# Mutating a minibinder against a DUF6884 domain protein

The target is a DUF6884 domain-containing protein from Enterobacterales.

Target sequence: MSVCYKTRPDVHLIVTCTRRKTVAAGDAVFPDERDVERAYRLWMERLAQARRGSPPMTAGELYTGQHWSRAAAAAARSGAEMWILSAGLGLLHVSDPVVPYEATFSTMPFCHRTYWERLTTRPPSERRCTSLKALMQARPDDRFVVAASPLICVPLSQTCSQA

Starting binder: MSEEQRKQIKEILRHLVEDPSDPLIMVIDAKSKSAGPLFNLYFNSKNRGFLSEIFKSSKIAKKRFSSSDGKKLSPKEVKKIIREFIKS

A model of the two together, with the target as the first chain:
């Protein structure tokens, strides 16, 4: 596309992470902790250790499966930017570096909004953008298509004390 | 929404609307007051119906939802509105 991004709004496709990965998690499995702060601290340590031992890969190379492939084709055919909402890693652009991991909201006993705020404010690694709020504020004319699969861990957080 | 964005969104939706897993699909305007914490929108979408810019701009959706504050959309209703948008 010969378009200067300053003069043309973009479209973004945002998907939830899929369970199927191309590489097994090894030791990068979300800890079994009831306290959100202990869980997050341990999680950051496990991810840091995994980064030291892992060859580089992008988020786009990590996820697989029929639903992932359909979304990737949609982004490719449309020219849209592709992003992933990862329960373990936060907001990822498809090009962001990742490690293989295992984490789902369904097994987290604490308030998922509180946990997600930790991923946003103290992310486990550098990435293109840490927050959809920041992205949308920076791109006021952009449009965002969100696709969440019922077969992928999309928690309706009823454990949060949200009024 | 620009015509180029509309074409891009239609192409995305052509791929997604036929997904047999019935994904929850939303289209969000970055300028909206609710665009901040997409996490809240994403994780609350099954609890309450809401309208995307596409649903608000659809002539058929406007007829369907003009009197339906708070009514949750079924997957079939969402797919019908999306298919109508793709054809428009």
């Amino acid at each position: 596309m010969s378009v200067c991004y300053k003069t043309r709004p973009d479209v973004h496709l945002i998907v939830t992470c899929t369970r199927r990965k191309t590489v097994a998690a090894g030791d990068a499995v979300f800890p079994d902790e009831r306290d959100v702060e202990r869980a997050y601290r341990l999680w950051m340590e496990r991810l840091a250790q995994a980064r030291r031992g892992s060859p580089p890969m992008t988020a786009g190379e990590l996820y697989t499966g029929q639903h992932w492939s359909r979304a990737a084709a949609a982004a490719a055919r449309s020219g849209a930017e592709m992003w992933i909402l990862s329960a373990g890693l936060g907001l990822l652009h498809v090009s962001d570096p990742v490690v293989p991991y295992e984490a789902t909201f369904s097994t987290m006993p604490f308030c998922h909004r509180t946990y997600w705020e930790r991923l946003t404010t103290r992310p486990p690694s550098e990435r293109r953008c840490t927050s959809l709020k920041a992205l949308m504020q920076a791109r006021p004319d952009d449009r965002f298509v969100v696709a969440a699969s019922p077969l992928i861990c999309v928690p309706l957080s009823q454990t949060c004390s949200q009024a | 929404m620009s015509e180029e964005q509309r074409k891009q969104i239609k192409e995305i939706l052509r791929h997604l609307v036929e997904d047999p897993s019935d994904p929850l699909i939303m289209v969000i305007d970055a300028k909206s007051k609710s665009a901040g914490p997409l996490f809240n929108l994403y994780f609350n979408s099954k609890n309450r119906g809401f309208l995307s810019e596409i649903f608000k701009s659809s002539k058929i959706a406007k007829k369907r939802f003009s009197s339906s504050d708070g009514k949750k959309l079924s997957p079939k209703e969402v797919k019908k509105i999306i298919r109508e948008f793709i054809k428009s």

All structures, and every gain, loss or tie described here, are computed rather than measured.

## Trial 1

The starting binder receives threonine in place of Ile9, serine in place of Asp19 and methionine in place of Lys46. Ile9 packs against the target's Val11, Arg143 and Val145. Asp19 hydrogen-bonds to the target's His67 and forms a salt bridge with Arg70, while Lys46 has no lasting contact.

The predicted consequence for complex formation is negligible, so the starting binder remains the parent sequence. Thr9 trades the valine contacts for a hydrogen bond to Arg143. Ser19 loses the salt bridge, and the binder's Ser21 takes over the bond to His67. These exchanges may roughly cancel.

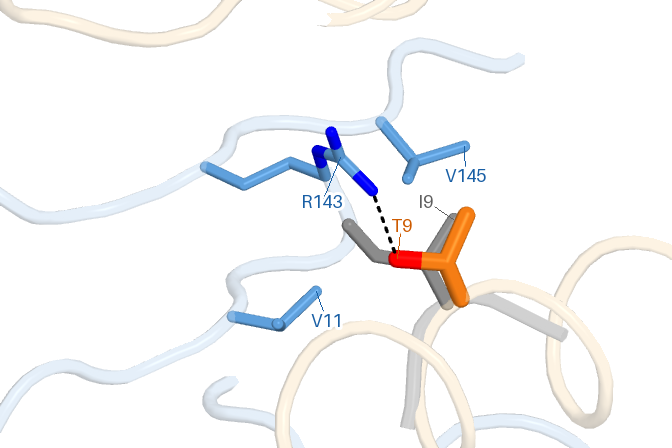
Threonine in place of Ile9 beside the target's Val11, Arg143 and Val145, with the old side chain gray, the new one orange and target residues blue. Each close-up shows one of several predicted models, with close polar atoms joined by dashes; the description keeps to bonds found in a majority of the models.

## Trial 2

The mutation is proline in place of Ala30, a loop residue that rests on the target's Met136, Pro140 and Phe144 and shares a backbone hydrogen bond with Asp142.

According to the structural model, binding increases, and this becomes the parent sequence. Proline gives up the hydrogen bond but keeps the packing and extends it to Asp142. Its ring probably stiffens the loop and suits this largely nonpolar patch.

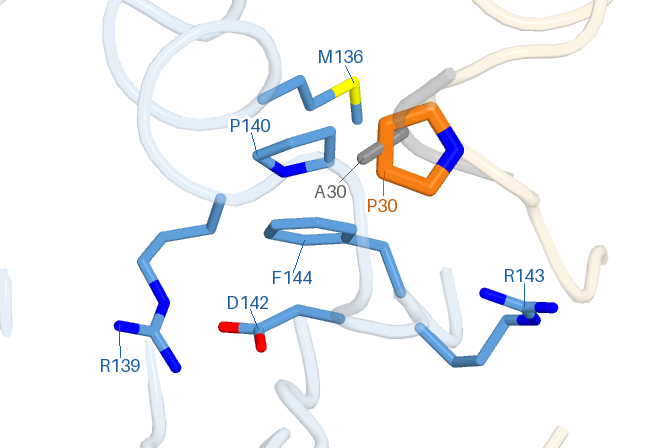
Proline in place of Ala30, with the target's Met136, Pro140, Asp142 and Phe144.

## Trial 3

The first helix takes phenylalanine in place of Gln5. The glutamine touches the target's Pro9 and Val11 and hydrogen-bonds to the backbone of Asp10 and Asp141.

The mutation lowers predicted affinity and is dropped. Phe5 spreads onto the target's Asp10, Asp142 and Arg143, but its ring cannot make those hydrogen bonds, which likely matter more than added surface.

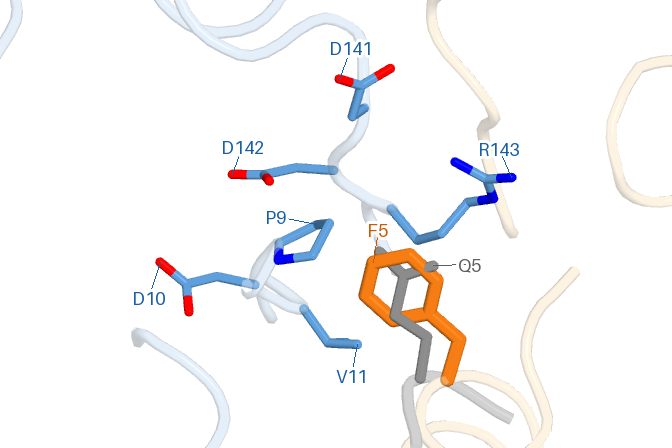
Phenylalanine in place of Gln5, with the target's Pro9, Asp10, Val11 and Asp141 to Arg143.

## Trial 4

This trial puts aspartate in place of Pro30, which packs on the target's Met136, Pro140, Asp142 and Phe144.

The modelled complex forms less readily, so proline stays. Asp30 leaves that patch for a salt bridge with the target's Arg143, and the binder's Lys31 loses its own bridge to Asp141. The new charge pair apparently cannot repay these losses.

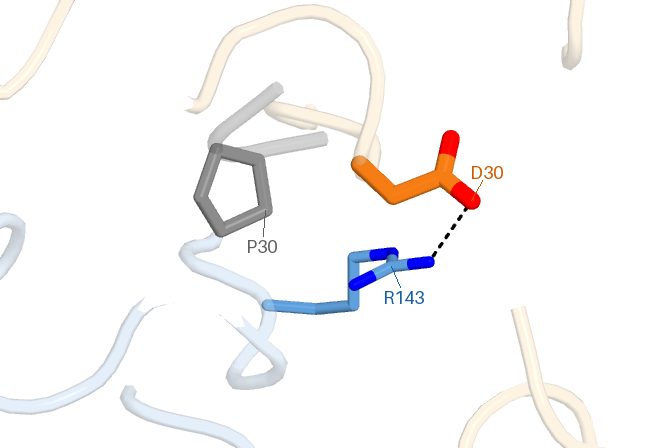
Aspartate in place of Pro30 near the target's Arg143, with the old binder overlaid on the new pose.

## Trial 5

The mutations are histidine in place of Glu18, alanine in place of Ile25 and valine in place of Leu41. Glu18 only grazes the target's Arg70, and Ile25 its Val145 and Val146. Leu41, in a loop, nestles against the target's Leu85, Phe105, Trp116 and Leu156.

Predicted affinity goes down, and the parent sequence stands. His18 and Ala25 remain marginal, while Val41 has no stable contact. Valine may be too short for that hydrophobic cluster, though its effect is not isolated.

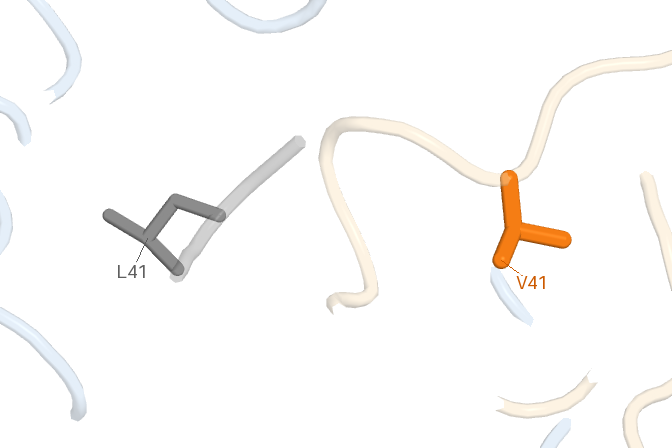
Valine in place of Leu41, with the old binder overlaid on the new pose and no target residue near enough to draw.

## Trial 6

The binder takes proline in place of Glu18, leucine in place of Ile28 and arginine in place of Pro30. Glu18 is peripheral, Ile28 pairs its strand backbone with the target's Phe144, and Pro30 sits on the patch around the target's Met136.

This variant is predicted to bind far worse and is discarded. No reliable pose emerges, so contacts cannot explain the result. Proline could distort the backbone, leucine favors strands less than isoleucine does, and arginine may fit the patch poorly.

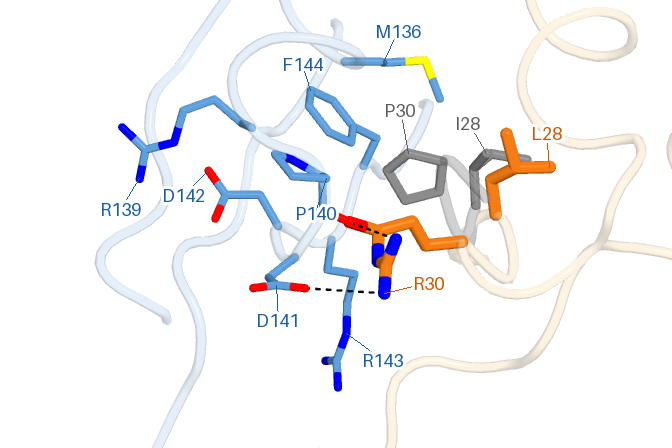
Arginine in place of Pro30 and leucine in place of Ile28, with the target's Met136 and Arg139 to Phe144.

## Trial 7

The only mutation is serine in place of Glu18, the loop residue that brushes the target's Arg70.

The computed effect on complex formation is about nil, and the parent sequence is kept. Ser18 hydrogen-bonds to Arg70, but a bond at the edge of the interface probably gains little over one to water.

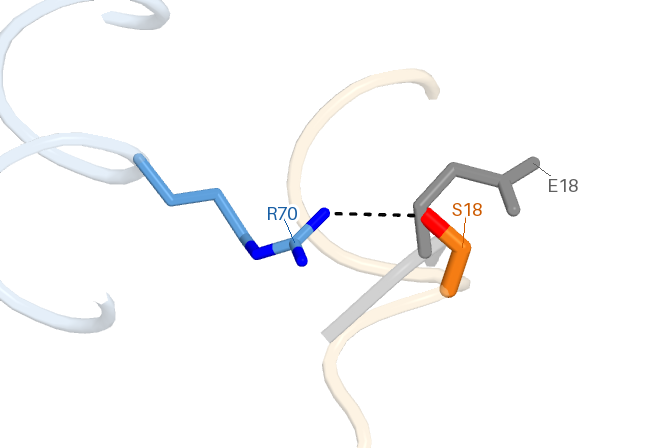
Serine in place of Glu18, beside the target's Arg70.

## Trial 8

This trial combines isoleucine in place of His15, aspartate in place of Glu18 and arginine in place of Ser45. His15, in the first helix, lies against the target's Ala73, Ala74 and Arg77. Glu18 skims the target's Arg70, and Ser45 has no persistent contact.

The model indicates increased binding, and all three mutations enter the parent sequence. Ile15 packs on Arg70, Ala74 and Arg77, with a backbone hydrogen bond to Arg70, which the binder's Leu16 now also touches. Asp18 stays marginal, and Arg45 just reaches the target's Pro150. Nonpolar packing along the arginine stems is a plausible cause, but no single mutation can be credited.

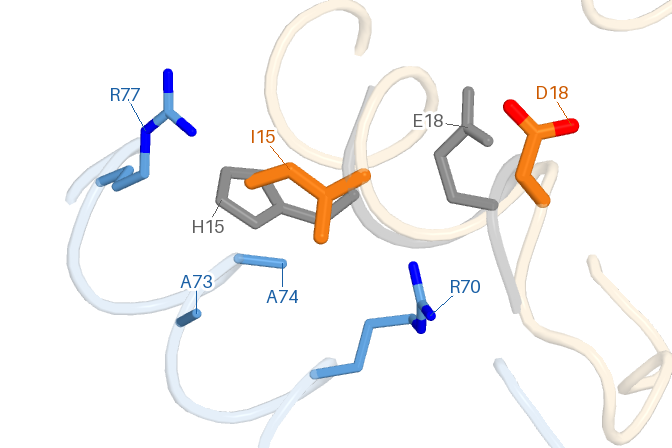
Isoleucine in place of His15 and aspartate in place of Glu18, with the target's Arg70, Ala73, Ala74 and Arg77.

## Trial 9

The mutation is glutamate in place of Ile15, which lies across the target's Arg70, Ala74 and Arg77.

It lowers predicted affinity, so isoleucine stays. Glu15 still touches Arg70 and Ala74 and forms a salt bridge with Arg77. Despite the flanking positive charges, the site seems to prefer a nonpolar side chain, perhaps because a carboxylate is costly to shield from water.

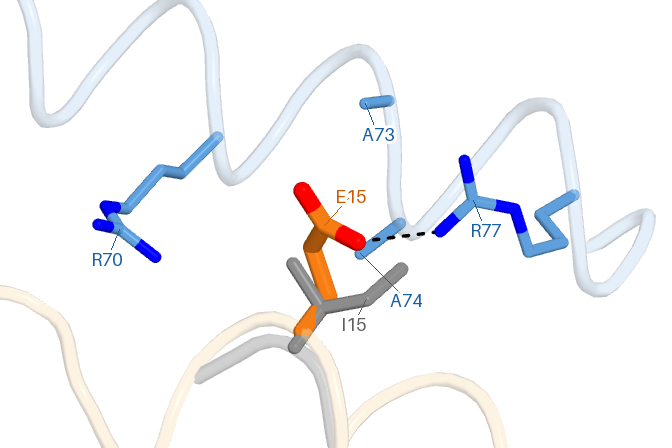
Glutamate in place of Ile15, with the target's Arg70, Ala73, Ala74 and Arg77.

## Trial 10

The binder receives glutamate in place of Phe39, valine in place of Phe43 and tyrosine in place of Leu51. Phe39 covers the target's Leu132, Lys133 and Met136, Phe43 meets its Ala148 and Cys153, and Leu51 has no regular contact.

The predicted complex forms less readily, and the parent sequence is unchanged. None of the new residues holds a contact with the target. Lost aromatic packing is the likely cost, though each mutation's share is unknown.

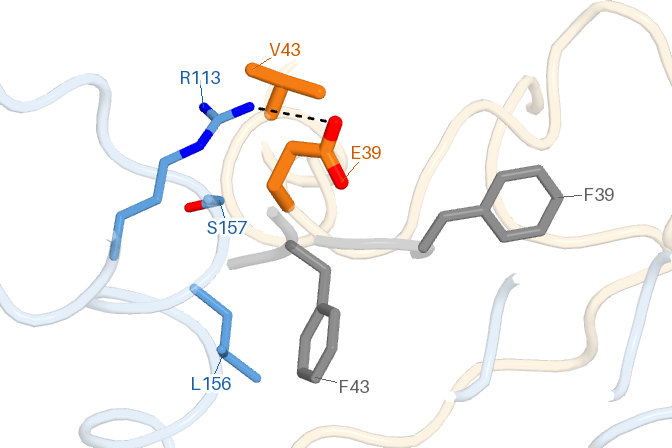
Glutamate in place of Phe39 and valine in place of Phe43 near the target's Arg113, Leu156 and Ser157, with the old binder overlaid on the new pose.

## Trial 11

This trial puts isoleucine in place of Leu41, which packs against the target's Leu85, Phe105 and Trp116.

Computed affinity falls, so leucine stays. Ile41 keeps Trp116 and touches the target's Leu156, but loses Leu85 and Phe105. Like valine in trial 5, isoleucine branches close to the backbone, suggesting that shape matters here as well as hydrophobicity.

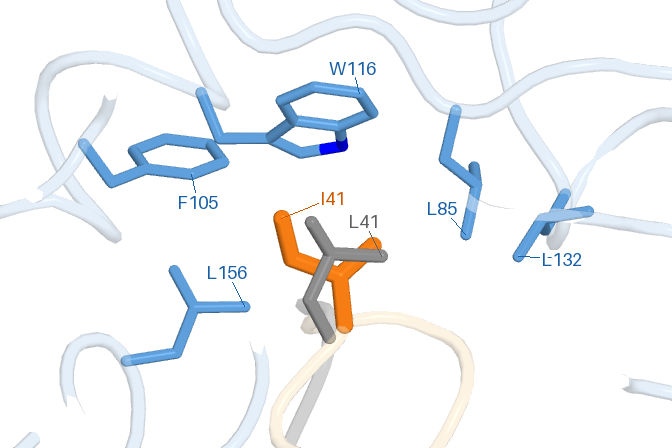
Isoleucine in place of Leu41, with the target's Leu85, Phe105, Trp116, Leu132 and Leu156.

## Trial 12

The binder's strand takes aspartate in place of Met26, which both pairs its backbone with the target's Val146 and packs against it.

The variant is expected to bind worse and is set aside. Asp26 preserves the backbone bond but loses the packing. A short, charged side chain probably suits neither the strand nor the neighboring valine.

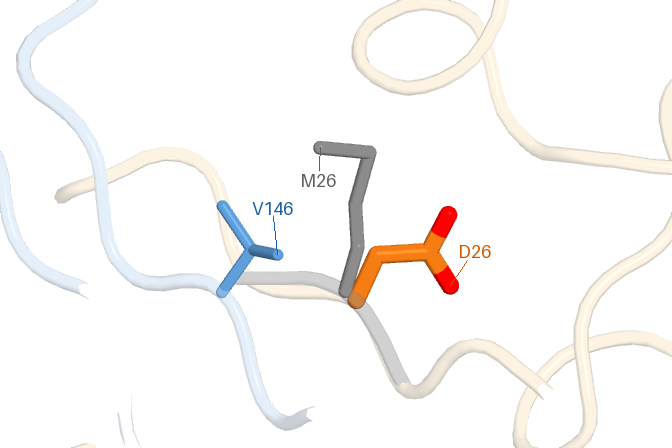
Aspartate in place of Met26, beside the target's Val146.

## Trial 13

Valine in place of Phe43 is now tested alone. The phenylalanine rests on the target's Ala148 and Cys153.

The predicted consequence is a loss of binding, and Phe43 is retained. Val43 only grazes the target's Leu156, and the binder's Phe39 slips off Leu132 and Met136. The large ring likely helps anchor this whole segment, so its removal may also have contributed in trial 10.

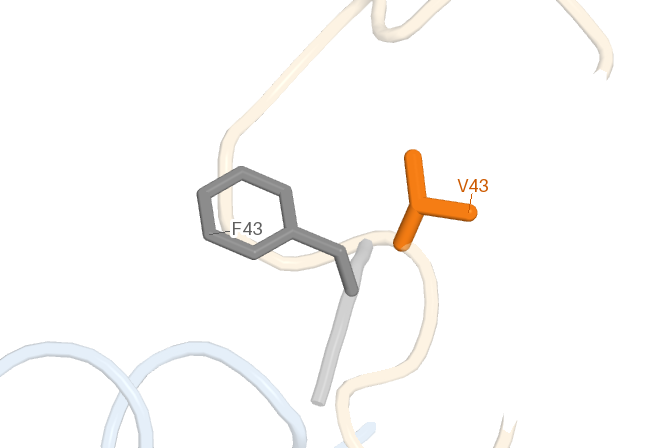
Valine in place of Phe43, with the old binder overlaid on the new pose and no target residue in drawing range.

## Trial 14

The mutation is proline in place of Arg48, a residue in the third helix with no sustained target contact.

In the model, binding decreases, and the parent sequence stands. Pro48 makes no lasting contact either, yet the binder's Phe39 loses the target's Leu132, Lys133 and Met136. Proline may disrupt the helix and displace the segment before it.

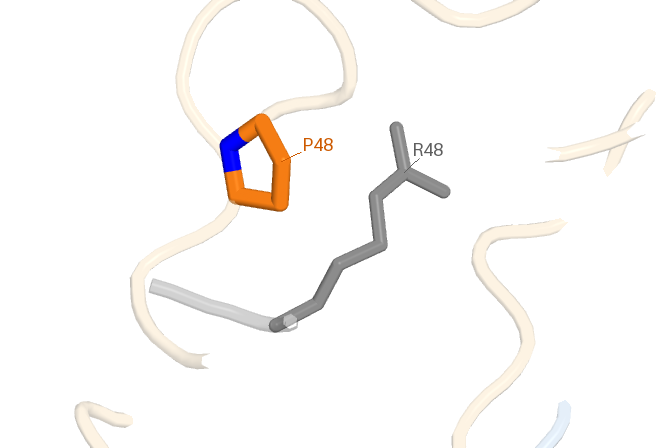
Proline in place of Arg48, with the old binder overlaid on the new pose and no target residue close enough to show.

## Trial 15

The second helix takes isoleucine in place of Asn40, which leans on the target's Arg113.

This lowers predicted affinity, and asparagine stays. Ile40 holds no contact and the pose shifts, pulling the binder's Phe39 off the target's Leu132 and Lys133 and bringing the binder's Lys56 near the like-charged Arg113. Asparagine may support a local backbone shape that isoleucine cannot.

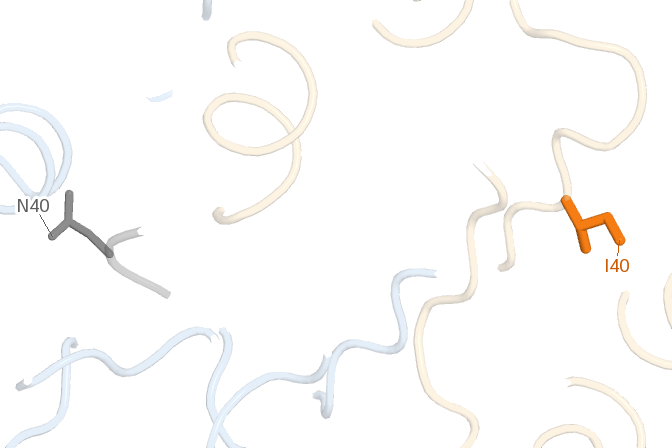
Isoleucine in place of Asn40, with the old binder overlaid on the new pose and no target residue nearby to draw.

## What the predictions favor

The best design comes from trial 8 and carries Ile15, Asp18, Pro30 and Arg45. It is predicted to bind far better than the starting binder, with a confidently modelled interface.

Final binder: MSEEQRKQIKEILRILVDDPSDPLIMVIDPKSKSAGPLFNLYFNRKNRGFLSEIFKSSKIAKKRFSSSDGKKLSPKEVKKIIREFIKS

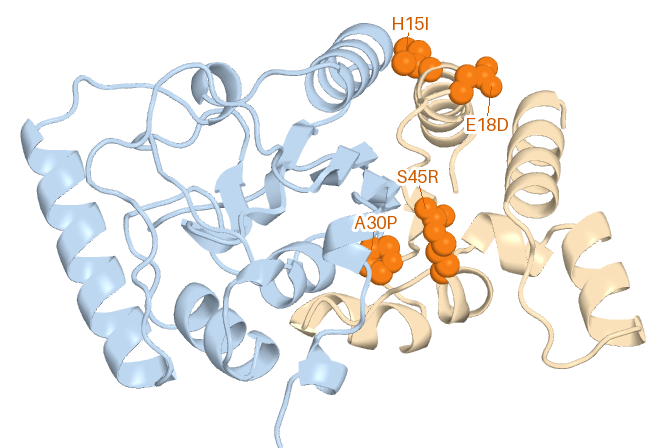
The final complex, with the target pale blue, the binder pale orange and side chains that differ from the start as orange spheres.

The predictions favor a binder strand whose Leu24, Met26 and Ile28 pair with the target's Ala148, Val146 and Phe144, with a nonpolar side chain at 26 and proline just beyond at 30. The binder's first helix does best with hydrogen-bonding Gln5 and a nonpolar residue at 15, between the target's Arg70 and Arg77. Further along, the binder's Phe39, Leu41 and Phe43 supply hydrophobic packing, with leucine's shape preferred at 41, a large ring at 43 and asparagine at 40. Binder position 18 tolerates small polar residues.

The models argue against trading nonpolar packing for charge at binder positions 15, 26 or 30, even when a salt bridge results. They also disfavor valine or isoleucine at 41, valine at 43 and proline in the third helix at 48.